Design review of a minibinder against YtxJ

The binder covered a patch on YtxJ, a bacillithiol system redox-active protein from Croceimicrobium. The patch consisted of a helix with exposed hydrophobic side chains, flanked by arginines and bordered by largely polar loops.

Target sequence: MNIRTLTDPAQFEEIDQVSEQEFAIIFKHSTRCVISAMAWNRLQRDWDEHLSDLPVYFLDLIKYRTTSDAVSRHYGVDHESPQLILLKEGRVQYQTSHNGINVKDIKELVNG

Starting binder, 90 residues: QDLDLDDLLELLIDMFYFARDFLKENGGSLDEDDIPVDDINLDDESALLEQFFESIVRFVGRQLDDATARRFEREMREFIEDFKARKRRQ

Predicted starting complex, target first:
Amino acid sequence: MNIRTLTDPAQFEEIDQVSEQEFAIIFKHSTRCVISAMAWNRLQRDWDEHLSDLPVYFLDLIKYRTTSDAVSRHYGVDHESPQLILLKEGRVQYQTSHNGINVKDIKELVNG
Amino acid sequence: QDLDLDDLLELLIDMFYFARDFLKENGGSLDEDDIPVDDINLDDESALLEQFFESIVRFVGRQLDDATARRFEREMREFIEDFKARKRRQ
């Protein structure tokens, strides 16, 4: 898995540029929430080699609350935790939360 | 007896929504950050469930009178047992 950190809204320009050629993911995580921890663990466990280069921007929403709020404003999505946002060309193609976070759905969208 | 990680994740998510809906009907509210679990260890599934249950019952009960809080705990225990029974039957 190609994991990067998202800590600062200034990074949205980089994320949008990265998503122009392929896809990019923002994963919002609460470090005190067991549901978030398990969802992140399952995503890593099931990560497929066909997705290996897809950048995943991990956001600790407890530590970087302002950045988490900015994600919602910049990309026009309501906040959830955990939340997965799939981007292409700087636009949200898919977003999901909780038990909807799974590798199978991501693969279908990326390869479809 | 033990749930695999996929079933446990499903159960914890279902417990969260059960609690949120219960609070919504009884004048309270719940956010994911309201149910903290310290020292998360993904290798100990039964401890995670117990810790999550205790945290959720404590947080929900704080917003309710004693009788309603006892009803919530009883219903949550029944919910968990029903979930486990369904998984054993497949």
């Amino acid at each position: 898995m190609n994991i990067r950190t998202l800590t600062d809204p200034a990074q949205f320009e980089e994320i949008d540029q990265v998503s122009e050629q392929e896809f990019a993911i923002i994963f919002k995580h609460s470090t005190r929430c067991v549901i978030s921890a398990m969802a992140w663990n399952r995503l890593q466990r099931d990560w497929d080699e066909h997705l290996s280069d897809l950048p995943v921007y991990f956001l600790d929403l407890i530590k970087y609350r302002t950045t988490s709020d900015a994600v919602s404003r910049h990309y026009g999505v309501d906040h959830e935790s955990p939340q997965l946002i799939l981007l292409k060309e700087g636009r949200v193609q898919y977003q999901t939360s909780h038990n909807g976070i799974n590798v199978k759905d991501i693969k279908e969208l990326v390869n479809g | 007896q033990d749930l695999d990680l996929d079933d446990l994740l499903e159960l914890l998510i279902d417990m969260f929504y059960f609690a949120r809906d219960f609070l919504k009907e009884n004048g309270g509210s719940l956010d994911e950050d309201d149910i903290p679990v310290d020292d998360i260890n993904l290798d100990d599934e039964s401890a995670l469930l117990e810790q999550f249950f205790e945290s959720i019952v404590r947080f929900v009960g704080r917003q309710l009178d004693d009788a309603t809080a006892r009803r919530f705990e009883r219903e949550m225990r029944e919910f968990i047992e029903d979930f486990k029974a369904r998984k054993r039957r497949q």

The binder's first helix lay against the target's Val34, Ile35 and Met38, reaching Arg42 and Arg45 at one end and His98 and Asn99 at the other. A long binder loop ran past target Arg32, and the second helix added contacts with Val34 and Ile35. Every structure here was predicted, and every effect reflects a model's rating of the interface, not a measurement. Each round made substitutions in the best binder so far, called the parent sequence, and was compared with it.

Round 1 tested Leu9Phe + Ile35Met. Leu9, in the first helix, had packed against target Ile35, Met38 and Arg42, while the binder's own Ile35, in the loop, had only grazed target Arg32. The pair was predicted to be harmless but no improvement, and the parent sequence stayed. Phe9 traded target Ile35 for Ala39, and Met35 formed a backbone hydrogen bond with Arg32. Neighbouring contacts both came and went, so gains and losses may have cancelled.

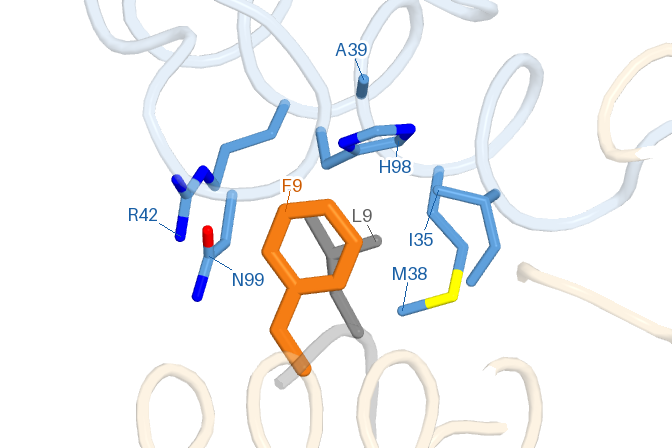
Leu9Phe beside target Ile35, Met38, Ala39 and Arg42, with the old side chain gray, the new one orange and target residues blue. These views use one predicted model apiece and draw its polar contacts as dashes; the text follows the consensus of the predictions, so the two can differ.

Round 2 made Glu32Ser in the loop. The glutamate had touched target Ser81 and hydrogen-bonded to His98, but it also sat close to target Glu80. The modelled interface improved, and this variant became the parent sequence. Ser32 hydrogen-bonded to the backbone of Ser81. Removing the repulsion between neighbouring acids was the likely benefit.

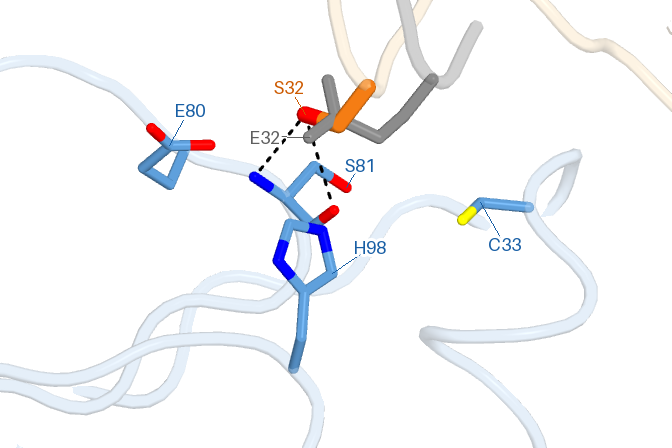
Glu32Ser with target Glu80, Ser81 and His98.

Round 3 combined Leu42Tyr + Leu48Tyr. Leu42, in the loop, had rested on target Met38 and Asn41, and Leu48, in the second helix, on Val34. The pair was expected to hurt and was dropped. The model could not place this binder reliably. Two large rings may have been hard to accommodate, though neither could be blamed individually.

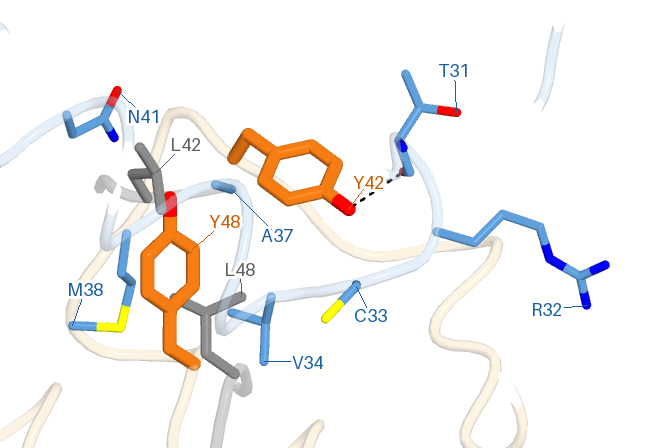
Leu42Tyr + Leu48Tyr near target Val34, Met38 and Asn41.

Round 4 introduced Phe16Gln in the first helix, where the ring had lightly brushed target Ile35 and His98. This was predicted to diminish binding and was not kept. Gln16 packed on Ile35, but binder Phe52 shifted from Ile35 to Val34 and Pro36 lost target Arg32. The phenylalanine may have supported the surrounding packing more than its slight contacts suggested.

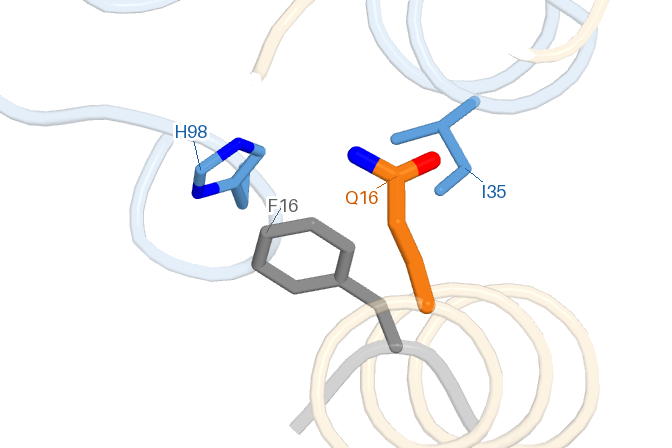
Phe16Gln with target Ile35 and His98.

Round 5 paired Leu9Ile + Val37Met. Leu9 had lain on target Ile35, Met38 and Arg42. Val37, in the loop, had packed on target Val34 and shared a backbone hydrogen bond with Arg32. The pair was predicted to be severely damaging and was discarded. No dependable binding arrangement emerged. A longer side chain at 37 might have displaced the loop backbone, but the altered branching at 9 could also have contributed.

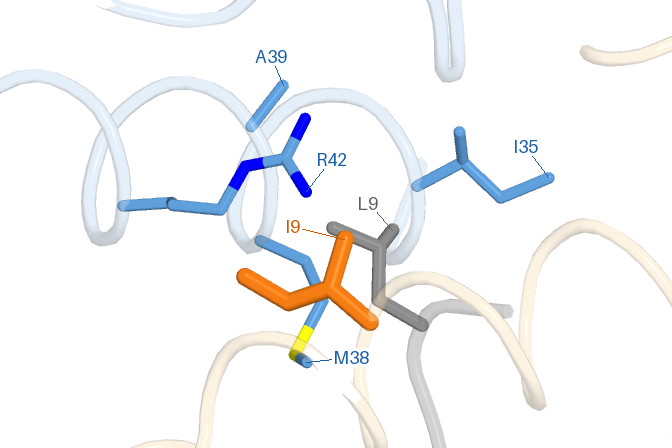
Leu9Ile with target Ile35, Met38, Ala39 and Arg42.

Round 6 tried Leu48Ile alone, changing the second-helix residue that touched target Val34. It was predicted to be harmful, so the leucine stayed. The binder's position on the target became uncertain. Isoleucine matches leucine in size but branches closer to the backbone, which suggested that shape mattered here as well as hydrophobicity.

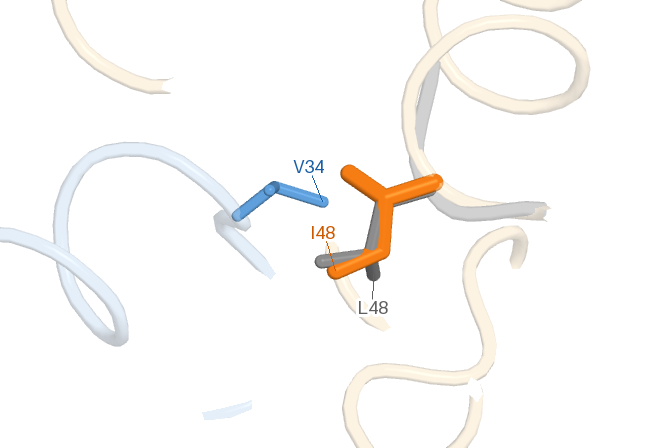
Leu48Ile near target Val34, with the variant laid onto the earlier design's pose.

Round 7 made the same exchange in the loop, Leu42Ile, at a residue lying against target Met38 and Asn41. The modelled interface deteriorated, and the parent sequence was retained. Ile42 kept both partners, while binder Leu5 gained target Arg42 and Phe52 moved from Ile35 to Val34. These small shifts did not clearly explain the decline.

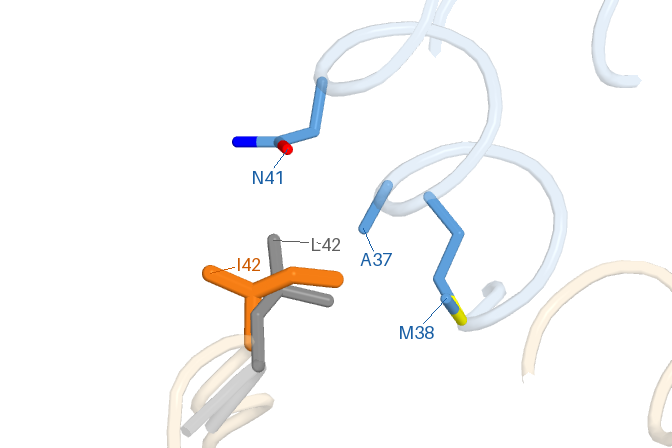
Leu42Ile with target Ala37, Met38 and Asn41.

Round 8 brought Ile13Val + Pro36Glu. Ile13, in the first helix, had contacted target Ile35, His98 and Asn99, and Pro36, in the loop, had leaned on Arg32. Together they were predicted to boost binding greatly, and both entered the parent sequence. Val13 kept the same partners, while Glu36 preserved the packing on Arg32 and added a salt bridge to it. That charge pairing was the most plausible source of the gain, although the valine's share was not isolated.

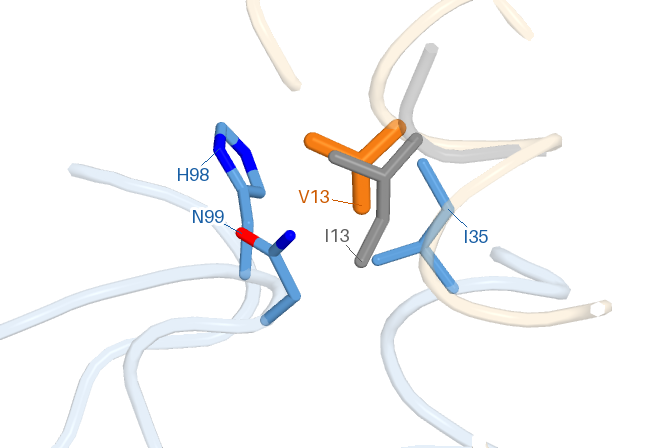
Ile13Val with target Ile35, His98 and Asn99.

Round 9 tested Ser32Ala + Phe52His. In the current model, Ser32 had touched target Glu80 and Ser81 and hydrogen-bonded to Glu80. Phe52, in the second helix, had covered target Val34 and Ile35. The pair was predicted to be advantageous and was carried forward. Ala32 only skimmed its neighbours, and His52 kept both of the phenylalanine's partners. Elsewhere, binder Phe16 settled on target Ile35 and Leu48 on Met38, while Leu9 and Leu12 lost Ile35. Repacking may have been responsible, and the serine's hydrogen bond appeared dispensable.

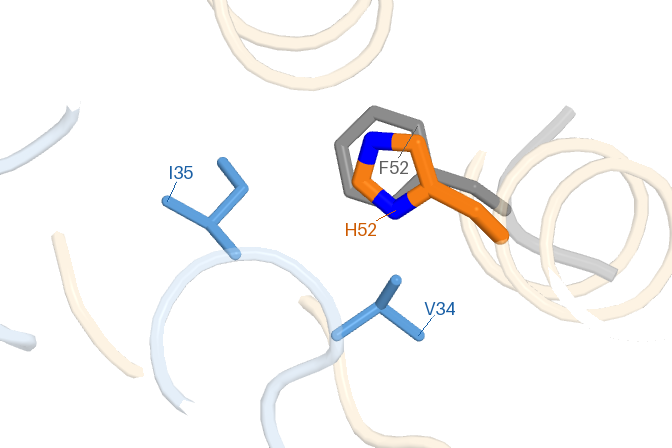
Phe52His with target Val34 and Ile35.

Round 10 applied Glu36Tyr + Asp38Asn to the loop. Glu36 had packed and formed a salt bridge with target Arg32, which Asp38 had only just reached. The change was predicted to diminish binding and was set aside. Tyr36 still packed on the arginine and Asn38 remained marginal, but the salt bridge was gone, as was binder Leu48's contact with target Met38. Removing negative charge beside the arginine was the likely cost.

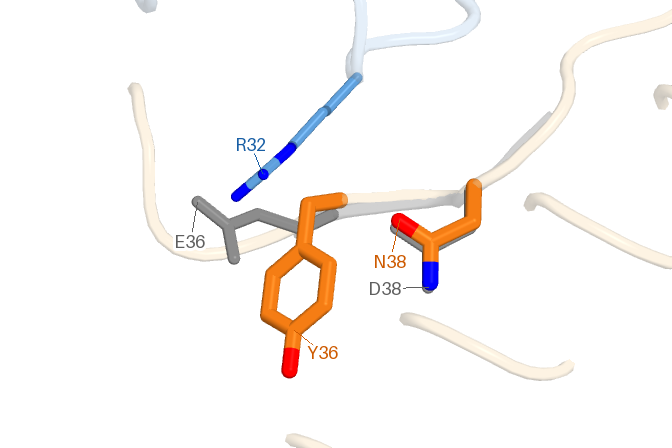
Glu36Tyr + Asp38Asn with target Arg32.

Round 11 combined Ala32Gly + Leu48Ile. Ala32 had made faint contact with target Glu80 and Ser81, and Leu48 now spanned target Val34 and Met38. The modelled interface deteriorated, and neither substitution was kept. Gly32 scarcely reached Ser81, and both Ile48 and binder Leu12 lost Met38. Since Leu48Ile had already been unfavourable alone, it may have accounted for the result without any effect from the glycine.

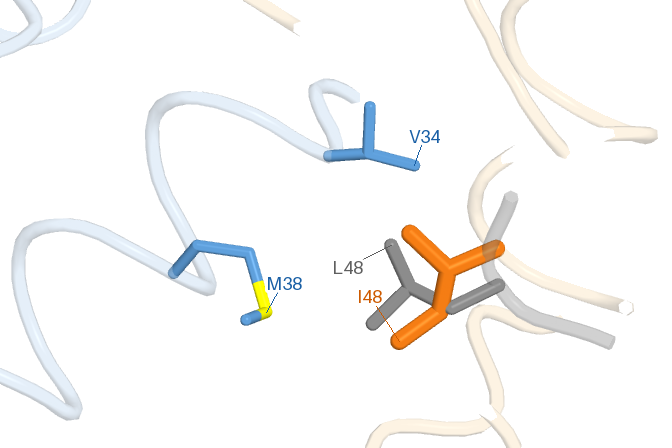
Leu48Ile with target Val34 and Met38.

Round 12 made Leu30Ala + Glu36Val, both in the loop. Leu30 had no consistent contact with the target, whereas Glu36 held the salt bridge to target Arg32. This was expected to hurt, and the parent sequence stood. Ala30 likewise lacked steady contact, and Val36 packed on Arg32 without pairing with its charge. As in round 10, packing alone seemed a poor replacement for the acid, though a second substitution again clouded the attribution.

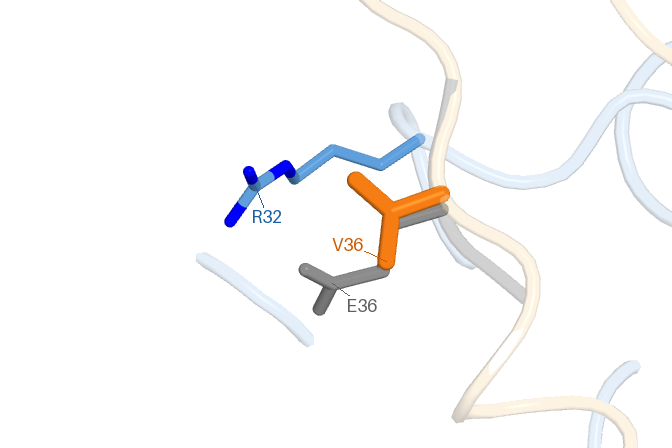
Glu36Val with target Arg32.

Round 13 introduced Asp6Tyr + Leu42Arg. Asp6, in the first helix, had formed salt bridges with target Arg42 and Arg45 while lying near Asp46. Binder Leu42 had rested on target Ala37 in this model. The pair was predicted to be very harmful and was rejected. Tyr6 packed on target Arg42 and hydrogen-bonded to Asp46, but the salt bridges vanished. The binder's new arginine still touched Ala37, which binder Ile40 lost. Removing an acid and adding a base probably both suited this arginine-rich surface poorly.

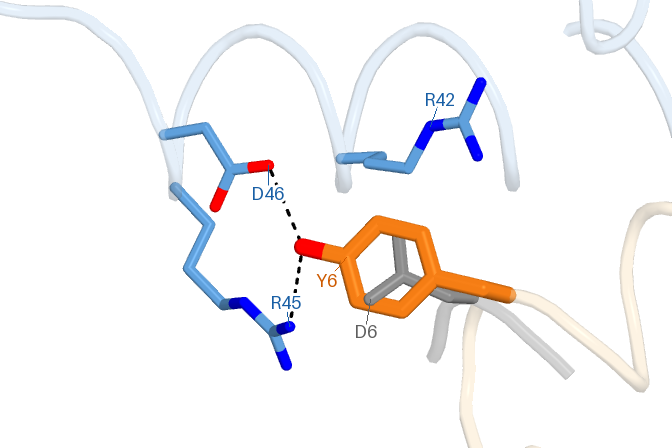
Asp6Tyr with target Arg42, Arg45 and Asp46.

Round 14 tested Ile40Asn, at a loop residue nestled against target Arg32, Cys33, Val34 and Ala37. It was predicted to diminish binding sharply, so the isoleucine remained. The model no longer settled on a trustworthy complex. A smaller, polar amide probably could not replace the snug hydrophobic fit that anchored the loop.

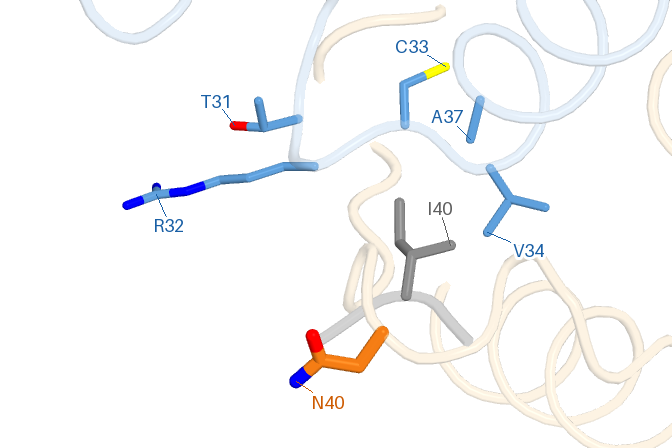
Ile40Asn near target Arg32, Cys33, Val34 and Ala37, with the variant laid onto the earlier design's pose.

Round 15 paired Val37Leu + Leu48Glu. Val37 had supplied the backbone hydrogen bond to target Arg32 and packed on Val34, and Leu48 had covered Val34 and Met38. The pair was expected to hurt badly and was dropped. The binder again had no reliable placement. A charge against hydrophobic side chains was a likely penalty, and enlarging residue 37 may have added to it.

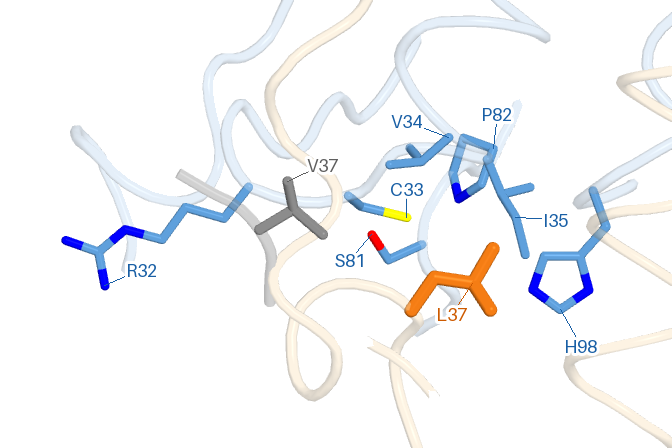
Val37Leu near target Arg32, Cys33 and Val34, with the variant laid onto the earlier design's pose.

Round 16 tried Leu48Trp, replacing the leucine on target Val34 and Met38. It was predicted to be damaging and was not adopted. Trp48 kept both partners and also reached Ala37, but binder Ile40 and Leu42 lost Ala37, and Phe16 moved from target Ile35 to His98. The large ring seemed to gain surface by displacing its neighbours.

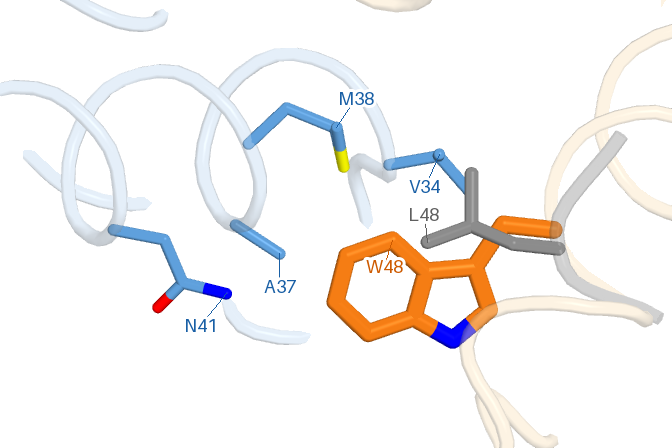
Leu48Trp with target Val34, Ala37, Met38 and Asn41.

Round 17 combined Ile40Met + His52Leu. Ile40 had fitted against target Arg32, Cys33, Val34 and Ala37, and His52 against Val34 and Ile35. The modelled interface deteriorated greatly, leaving the parent sequence in place. Met40 kept the isoleucine's partners, but Leu52 made only glancing contact with Val34, and binder Leu9 lost target Met38. The missing ring at 52 or the more flexible chain at 40 could have been responsible.

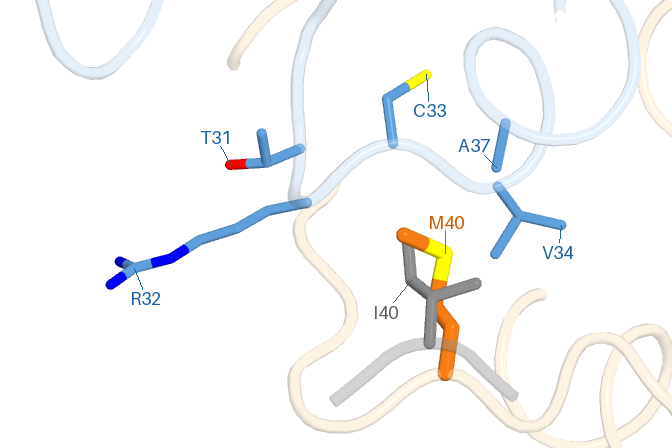
Ile40Met with target Arg32, Cys33, Val34 and Ala37.

Round 18 made Leu5Gln + Tyr17Arg at opposite ends of the first helix's contact face. Leu5 had packed on target Met38, Arg42 and Arg45, and Tyr17 had hydrogen-bonded to His98. The pair was predicted to be helpful and became part of the parent sequence. Gln5 only brushed target Met38, Asn41 and Arg45, and Arg17 only brushed His98 and Asn99. However, binder Leu9 regained target Ile35, Phe16 gained His98, and Asp6 was no longer close to target Asp46. The helix may have seated better, since the new side chains themselves explained little.

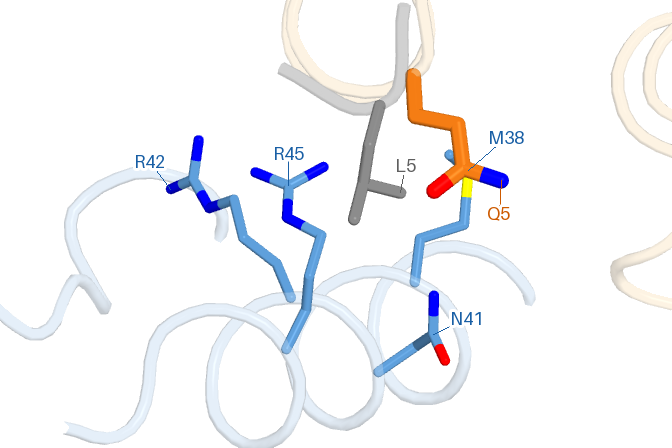
Leu5Gln with target Met38, Asn41, Arg42 and Arg45.

Round 19 tested Gln5Pro + Asp33Glu. Gln5 had lightly touched target Met38, Asn41 and Arg45, while Asp33, in the loop, had packed against and hydrogen-bonded to target His79. This was predicted to be harmful and was not kept. Pro5 remained peripheral, and Glu33 kept the hydrogen bond but packed on target Leu61 instead. Binder Phe16 lost target His98, and Ala32 shifted from Glu80 to Ser81. The longer acid may have nudged the loop, or the proline may have altered the start of the helix.

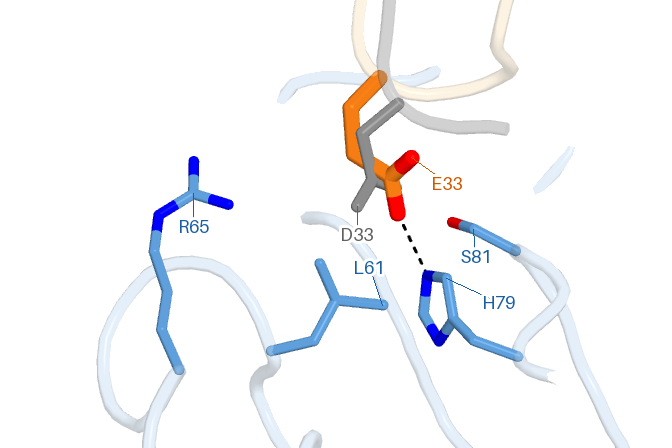
Asp33Glu with target Leu61, Arg65, His79 and Ser81.

The best design was therefore the one from round 18, carrying Leu5Gln + Ile13Val + Tyr17Arg + Glu32Ala + Pro36Glu + Phe52His. Its modelled interface was confidently predicted and greatly improved over the start.

Final binder: QDLDQDDLLELLVDMFRFARDFLKENGGSLDADDIEVDDINLDDESALLEQHFESIVRFVGRQLDDATARRFEREMREFIEDFKARKRRQ

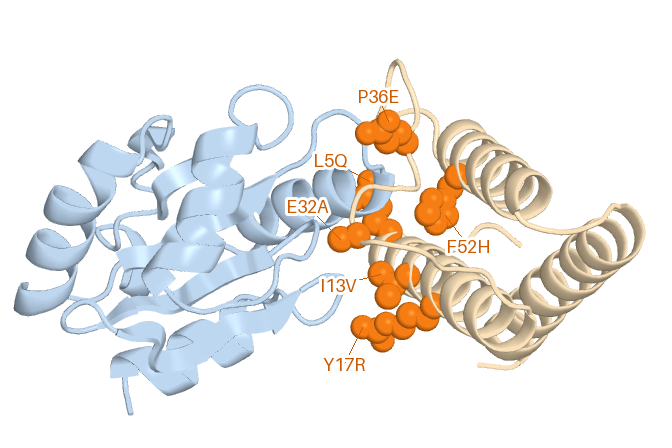
The final complex, with the target pale blue, the binder pale orange and side chains that differ from the start as orange spheres.

The predictions favoured a closely fitted hydrophobic cover over target Val34, Ile35, Ala37 and Met38. Binder Leu8, Leu9, Leu12, Val13 and Phe16 supplied it from the first helix, Val37, Ile40 and Leu42 from the loop, and Leu48 from the second helix. Substitutions made alone supported phenylalanine at 16, isoleucine at 40 and leucine at 42 and 48, where even isoleucine fell short. Paired substitutions gave weaker support for a ring at 52 and for compact valine at 37, whose backbone hydrogen-bonded to target Arg32.

Around that core, the predictions favoured acids facing the target's arginines: binder Asp6 against Arg42 and Arg45, and Glu36 and Asp38 against Arg32. They also favoured a small neutral residue at binder position 32, beside target Glu80, and were consistent with keeping Asp33 against target His79 and polar side chains at 5 and 17. The changes to avoid, on these predictions, were placing an acid beside target Glu80, removing the acids that paired with arginines, and putting bulkier, charged or differently branched side chains at binder positions 37, 40, 42 and 48.